# Interface variants of a minibinder against a bacterial DNA methyltransferase

The target was a bacterial adenine-specific, site-specific DNA methyltransferase, or possibly one domain of it.

Target sequence: MRYPGGKGGAGVYQTIINNIPPHDTYIETHLGGGNILERKRPAARSVGIDVDPEVIEVWQQLDVPGLELHHGDAVAWLESHQFTGSEFVYADPPYVMDSRRGGKLYRHEYDDADHVRLLDVLAGLPCAVMVSGYSSTIYDSSPLASWRTIDFNAMTRGGIAIERLWMNYPEPAE

Starting binder sequence: MKKKKLRVVWKFFKLSEREEAKKYAEERGLKEKDFSVLGIDFSEPPPYSLSEADGDLTVVYLELIEEE

In silico complex, binder last:
Amino acid sequence: MRYPGGKGGAGVYQTIINNIPPHDTYIETHLGGGNILERKRPAARSVGIDVDPEVIEVWQQLDVPGLELHHGDAVAWLESHQFTGSEFVYADPPYVMDSRRGGKLYRHEYDDADHVRLLDVLAGLPCAVMVSGYSSTIYDSSPLASWRTIDFNAMTRGGIAIERLWMNYPEPAE
Amino acid sequence: MKKKKLRVVWKFFKLSEREEAKKYAEERGLKEKDFSVLGIDFSEPPPYSLSEADGDLTVVYLELIEEE
Repeated sequence: MRYPGGKGGAGVYQTIINNIPPHDTYIETHLGGGNILERKRPAARSVGIDVDPEVIEVWQQLDVPGLELHHGDAVAWLESHQFTGSEFVYADPPYVMDSRRGGKLYRHEYDDADHVRLLDVLAGLPCAVMVSGYSSTIYDSSPLASWRTIDFNAMTRGGIAIERLWMNYPEPAE
Repeated sequence: MKKKKLRVVWKFFKLSEREEAKKYAEERGLKEKDFSVLGIDFSEPPPYSLSEADGDLTVVYLELIEEE
């Protein structure tokens, strides 16, 4: 869906894409609809990770050059991968605004401990990492607190919200 | 039984060639629309999107292919 204050959804994804550094391997830890994967210039190797088997099944039916799919936990995959330093990792973990109300559940959402676990792994990676999400005490007290950030408007169910990118690398050259 | 498969296609243009890029997509019967691979509706014209990456303007779209 397009946002009234920008050039639609493309403006939001363009901000993320403009901040992607050079890389040989692209890793999207929470693949979902893969909006960044499908819009960025394809890397020689791409890895899409999602815990939801229905998401993986959809992507398995697509012919995407260089894409490897992994059905499983993102943190487990990251801990098992032998990093070379030439990778770029993009993480957009689930943040369910209703989770405290719903109390329900097991919708592939992250609780506080899941976020802490993810952020600790990401902070230790020897490569460029971008995380998108919303400011919170968990993120503000995490190792990412010292990373470079950019804030921008994003469309949510409740209207426009301020989304933040955290990046452990300097702004890319043109 | 044959399965239908979609291929993601990236077609690159110069940043100055936005109208050419749109014409390329229109000649292929594509409709500019934000889309997700999770919700493709084959009863509508296939979508394309435009994005700028690595100094290029990119048309991204899905192409239907058949597999054995």

All structures were computer-generated, and all effects on binding were predicted from those models rather than measured.

## The first and second strands

The first design combined R7V in the binder's first strand with S51F in its second, and was predicted to be a worse binder. In the parent sequence, Arg7 formed a salt bridge with target Asp63, and Ser51 hydrogen-bonded to the backbone of target Arg39. Neither hydrophobic replacement can make such bonds. The variant could not be placed reliably, and the loss could not be assigned to either swap.

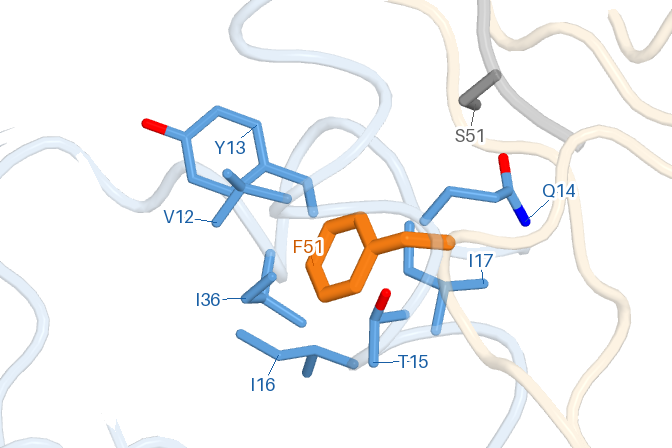
S51F overlaid on the parent pose, with the old side chain gray, the new one orange and target residues, including Tyr13, Gln14 and Ile17, blue. Each close-up shows one of several predicted models, with close polar atoms joined by dashes; some don't hold up in repeat predictions, and the text doesn't count them.

Checked in silico, the second-strand pair S51D and E52S looked like a downgrade. Binder Ser51 had bonded to the backbone of target Arg39, and the backbone of binder Glu52 to target Gln14. No dependable complex emerged for the variant. Aspartate lacks serine's hydrogen-bond donor, which may have mattered, but the swaps were not separated.

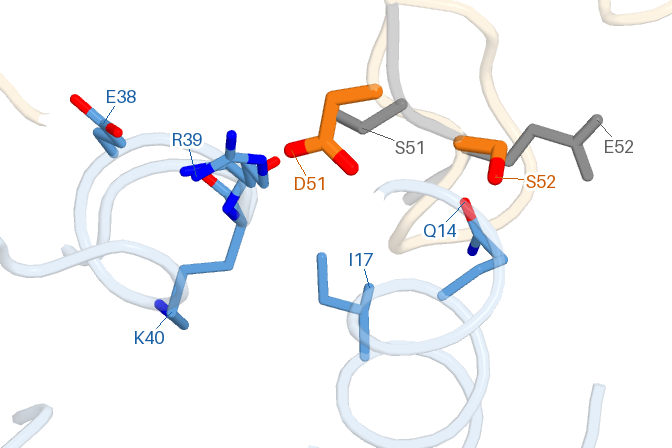
S51D and E52S overlaid on the parent pose, near target Gln14, Glu38 and Arg39.

The interaction made by the V8N variant was predicted to lose strength against the parent sequence. Binder Val8, in the first strand, had paired its backbone with that of target Asp63 and rested against target Val64. The variant's placement was uncertain, but a polar amide probably suited this hydrophobic neighbor poorly.

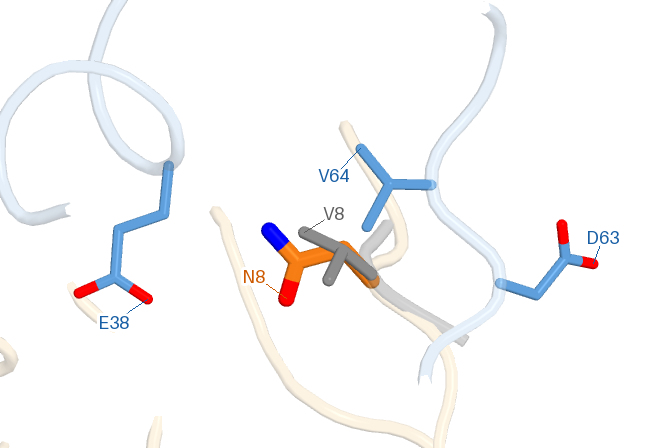
V8N overlaid on the parent pose, beside target Glu38, Asp63 and Val64.

E52N, in the second strand, was probably a neutral change for predicted binding and was not kept. Binder Glu52 had bonded to target Gln14 through its backbone, whereas Asn52 only grazed that residue. The acidic side chain thus appeared to contribute little.

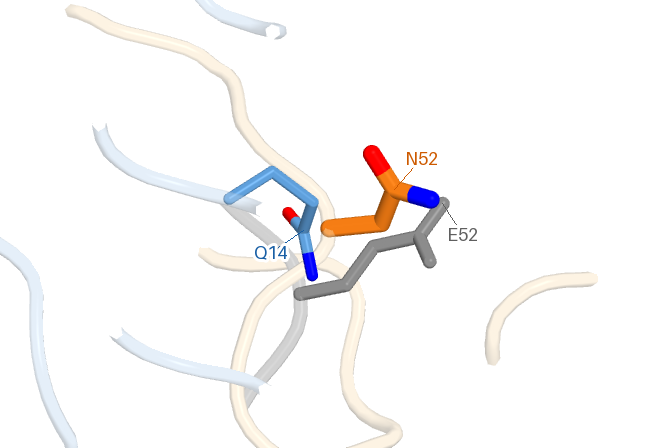
E52N beside target Gln14.

In the computed comparison, W10S looked like a step down. Binder Trp10, in the first strand, had hydrogen-bonded to the backbones of target Glu38 and Lys40 and lain against target Glu38, Pro42, Val64 and Pro65. The variant had no convincing binding mode, plausibly because serine cannot replace the reach and broad surface of an indole ring.

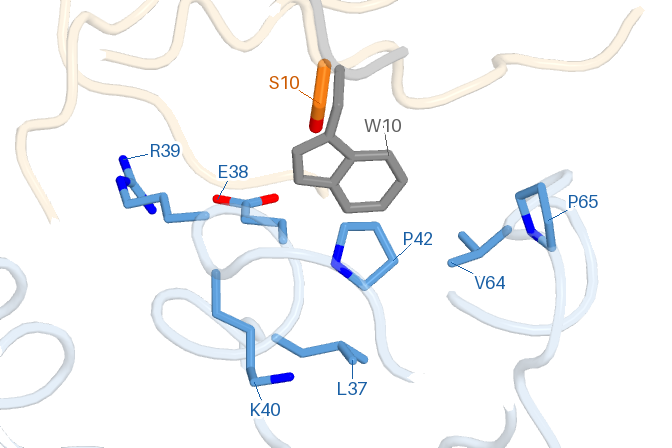
W10S among target Glu38, Lys40, Pro42, Val64 and Pro65.

With S51N, the modelled interaction gained greatly in strength, and this design became the parent sequence. Binder Ser51 had hydrogen-bonded to the backbone of target Arg39, while Asn51 packed against that residue instead. The larger side chain may have fitted the surface better, although this alone did not explain so large a gain.

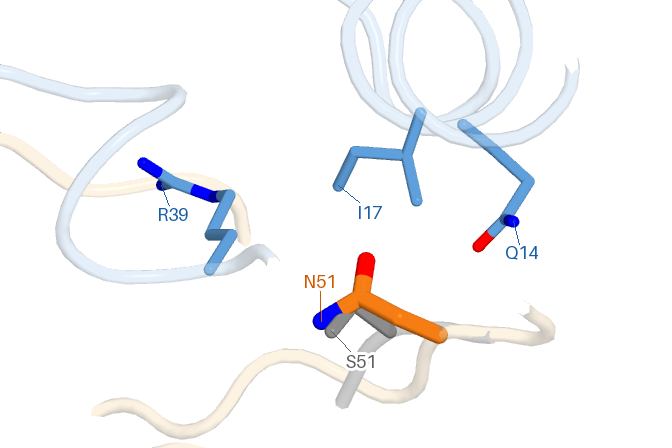
S51N near target Gln14, Ile17 and Arg39.

## The loops, the paired backbone and the third strand

The design carrying L6T in the first strand and V37R in a loop was predicted to be a far worse binder. Binder Leu6 had contacted target Leu62 and paired its backbone with target Asp63, while binder Val37 sat against target Val58, Trp59 and Leu62. The variant could not be positioned with confidence. A charge on that hydrophobic patch was a plausible cause, but so was the loss of leucine.

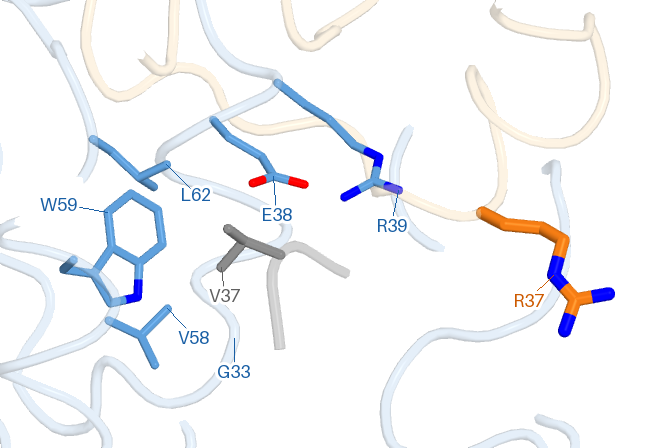
V37R overlaid on the parent pose, near target Val58, Trp59 and Leu62.

Evaluated in silico, the third-strand swap D56E looked like a downgrade. Binder Glu56 kept the salt bridge that Asp56 had made with target Arg41, and binder Ala53 gained contact with target Ile17. These contacts did not explain the decline.

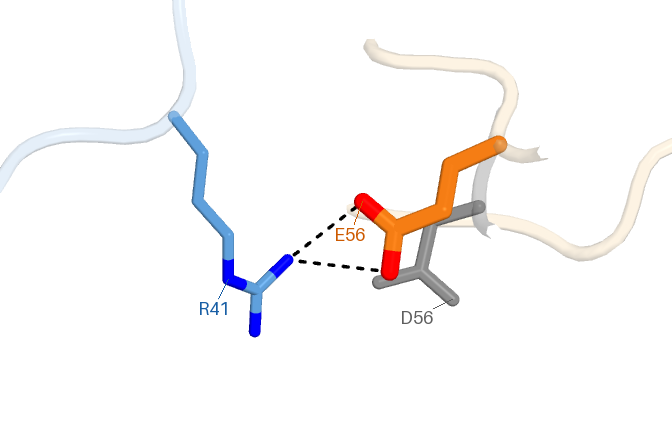
D56E beside target Arg41.

The interaction made by the D54K variant was predicted to lose a great deal of strength. In the parent sequence, loop residue Asp54 formed a salt bridge with target Arg41. No reliable complex was obtained with lysine, whose positive charge would be expected to turn that attraction into repulsion.

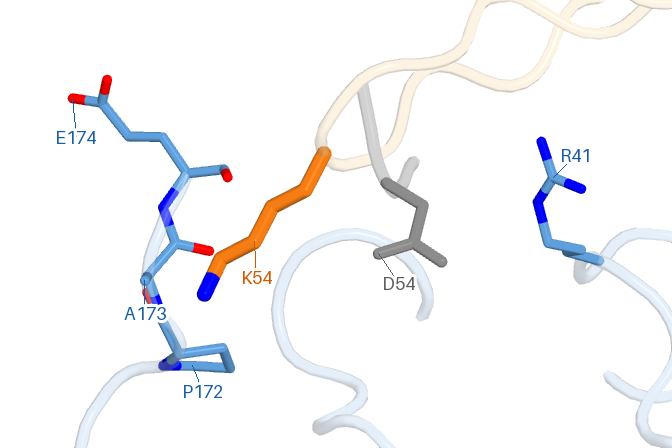
D54K overlaid on the parent pose, near target Arg41 and Glu174.

L6Y probably made a worse binder, according to the prediction. Binder Tyr6 kept the first strand's backbone bond with target Asp63 and added one with target Gln61, but lost leucine's packing against target Leu62. Elsewhere, binder Ala53 met target Ile17, and the backbone of binder Asp54 bonded to target Asn18. Extra hydrogen bonds were therefore no guarantee of a better design.

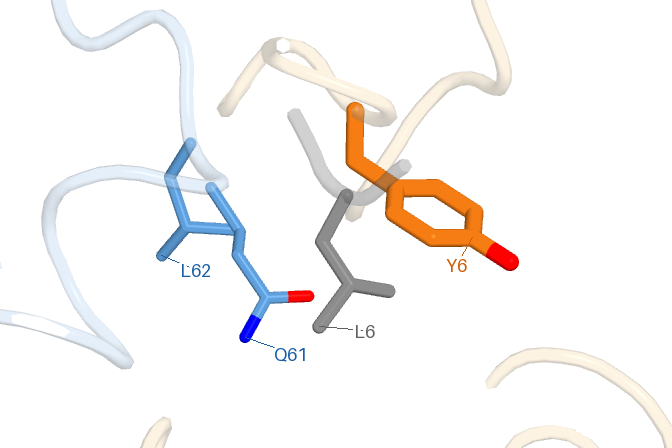
L6Y beside target Gln61 and Leu62.

Checked computationally, V60R in the third strand looked like an upgrade, and it joined S51N in the parent sequence. Binder Val60 had leaned on target Arg39. Arg60 instead lay along target Glu38, forming a salt bridge with its side chain and a hydrogen bond to its backbone. These apparently outweighed the nearby like charge of target Arg39.

Other contacts moved as well. The backbone of binder Val37 bonded to target Glu38, and binder Asn51 and Ala53 reached target Tyr13 and Ile17, respectively. Binder Trp10 lost its bond to the backbone of target Lys40.

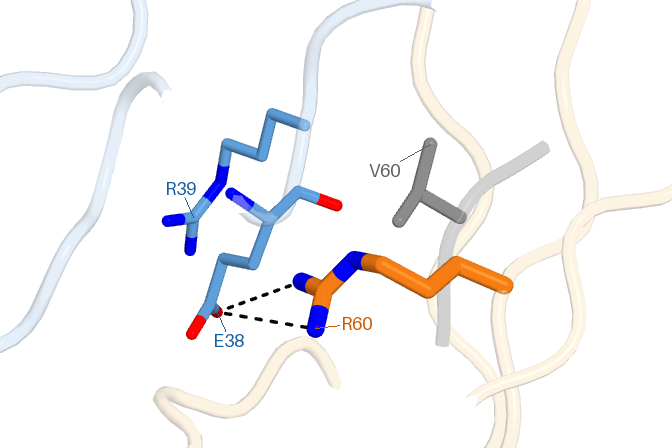
V60R beside target Glu38 and Arg39.

## Contacts around target Tyr13 to Asn18 and Arg41

The N51I variant kept roughly the predicted strength of the parent sequence and was not carried forward. Binder Asn51 had packed against and hydrogen-bonded to target Tyr13, whereas Ile51 rested on target Arg39. Binder Trp10 regained its bond to target Lys40, and binder Leu6 lost contact with target Leu62. Size may therefore have mattered more than polarity at position 51.

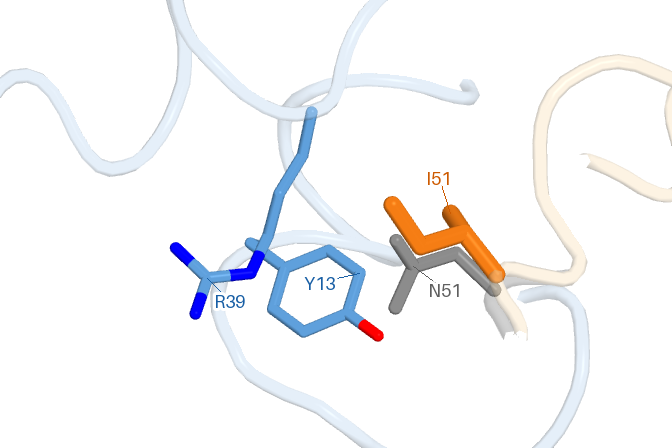
N51I with target Tyr13 and Arg39.

A53G and D54N together, where the second strand meets a loop, gave what was expected to be a worse binder. Binder Ala53 had nestled against target Gln14 and Ile17, but Gly53 only brushed target Ile17 and Asn18. Binder Asn54 retained the backbone bond to target Asn18 that Asp54 made in this parent. The contacts pointed toward the glycine, although this design did not isolate it.

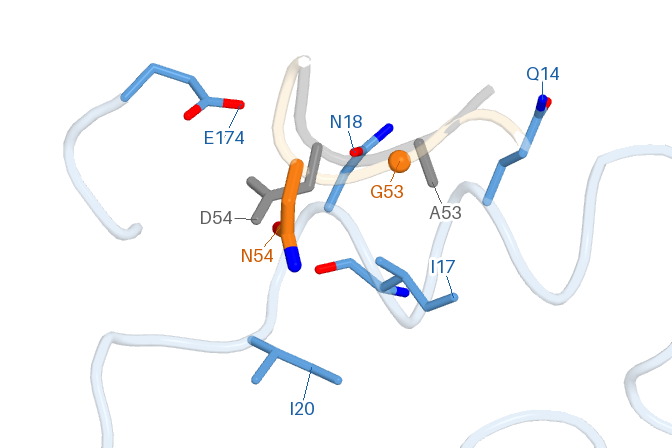
A53G and D54N near target Gln14, Ile17 and Asn18.

In silico, the first-strand swap F12Y looked like a severe downgrade. Binder Phe12 had lain against target Arg41 and Pro42, and the variant gave no trustworthy placement. Tyrosine adds only a hydroxyl, so the site may have lacked room or a bonding partner for it.

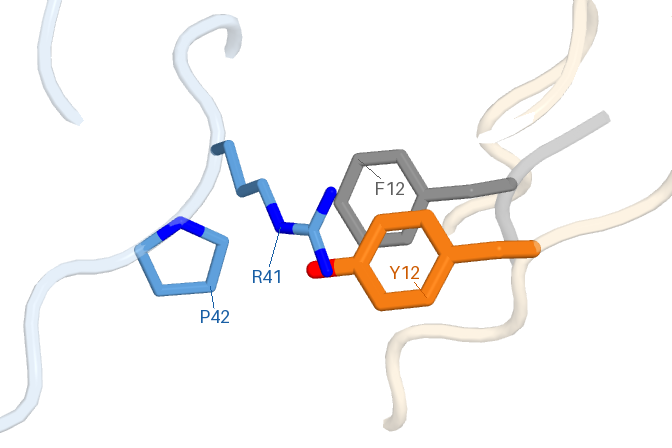
F12Y beside target Arg41 and Pro42.

With A53G alone, the modelled interaction lost strength against the parent sequence. Binder Gly53 gave up alanine's contacts with target Gln14 and Ile17 and scarcely reached target Asn18, while binder Leu6 lost contact with target Leu62. The glycine thus sufficed for a decline without D54N, perhaps by removing a packing methyl group and loosening the strand.

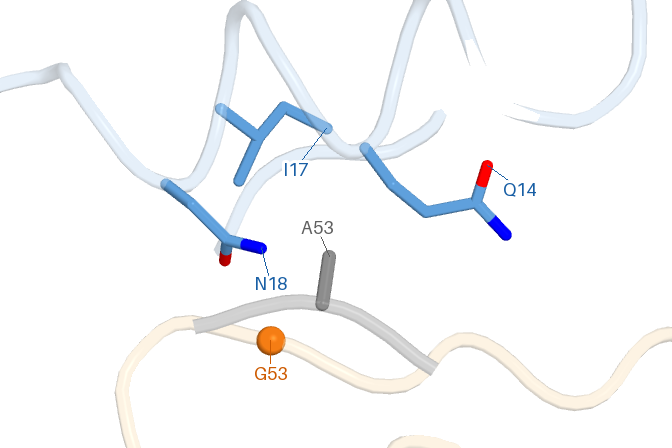
A53G near target Gln14, Ile17 and Asn18.

## Contacts along target Gln60 to Val64

K5I, in the first strand, was predicted to make a far worse binder. Like Lys5, binder Ile5 contacted target Gln61, Leu62 and Asp63, but the hydrogen bond to the backbone of target Gln60 disappeared and the binder shifted on the target. Lysine's long, amine-tipped side chain may have helped hold the strand in position.

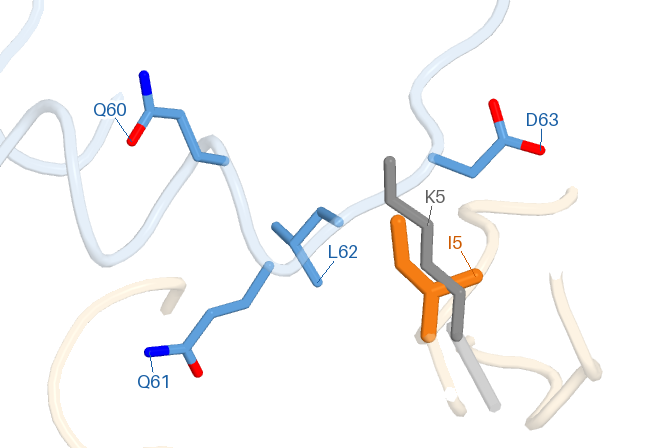
K5I beside target Gln60, Gln61, Leu62 and Asp63.

Checked together in silico, V8L in the first strand and S36T in a loop looked like an upgrade, and both were kept. Binder Leu8 preserved valine's backbone pairing with target Asp63 and contact with target Val64, and also reached target Glu38. Binder Ser36 had skimmed target Gly33, Asn35 and Glu38, and Thr36 was similarly peripheral beside target Asn35, Glu38 and Arg39.

Binder Trp10 recovered its bond to the backbone of target Lys40, binder Arg60 gained packing against target Arg39, and binder Leu6 lost contact with target Leu62. Leucine's longer reach may have helped, but neither swap was tested alone.

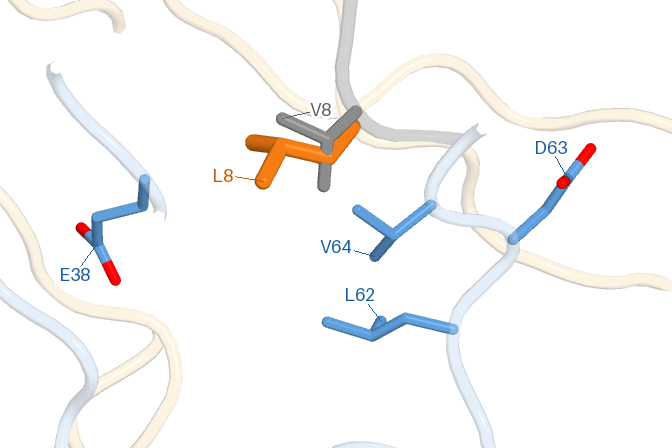
V8L among target Glu38, Leu62, Asp63 and Val64.

## The whole interface

The best design carried V8L, S36T, S51N and V60R. It was predicted to bind far better than the starting sequence, and its interface was modelled with confidence.

Final binder sequence: MKKKKLRLVWKFFKLSEREEAKKYAEERGLKEKDFTVLGIDFSEPPPYSLNEADGDLTVRYLELIEEE

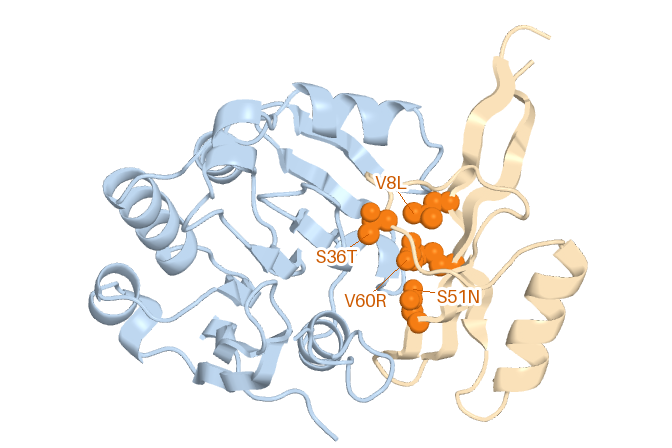
The final complex, with the target pale blue, the binder pale orange and the side chains that differ from the start shown as orange spheres.

The predictions favored a first strand that paired its backbone with target Asp63 through binder positions 6 and 8, preferably with aliphatic side chains such as leucine. On the same strand, they favored Lys5 beside target Gln61 to Asp63, Trp10 across target Glu38, Pro42 and Val64, and Phe12 against target Arg41. Binder Arg7 bridged to target Asp63 and binder Val37 covered target Trp59 and Leu62, although neither was varied alone.

Elsewhere on the binder, they favored a medium-sized residue, asparagine or isoleucine, at position 51, and alanine at 53 against target Gln14 and Ile17. Complementary charges also fared well, with binder Asp56 facing target Arg41 and binder Arg60 facing target Glu38.

The predictions weighed most heavily against isoleucine at binder position 5, tyrosine at 12, lysine at 54 and the combination of L6T with V37R. They also disfavored tyrosine at 6, asparagine at 8, serine at 10, glycine at 53 and the longer acid at 56.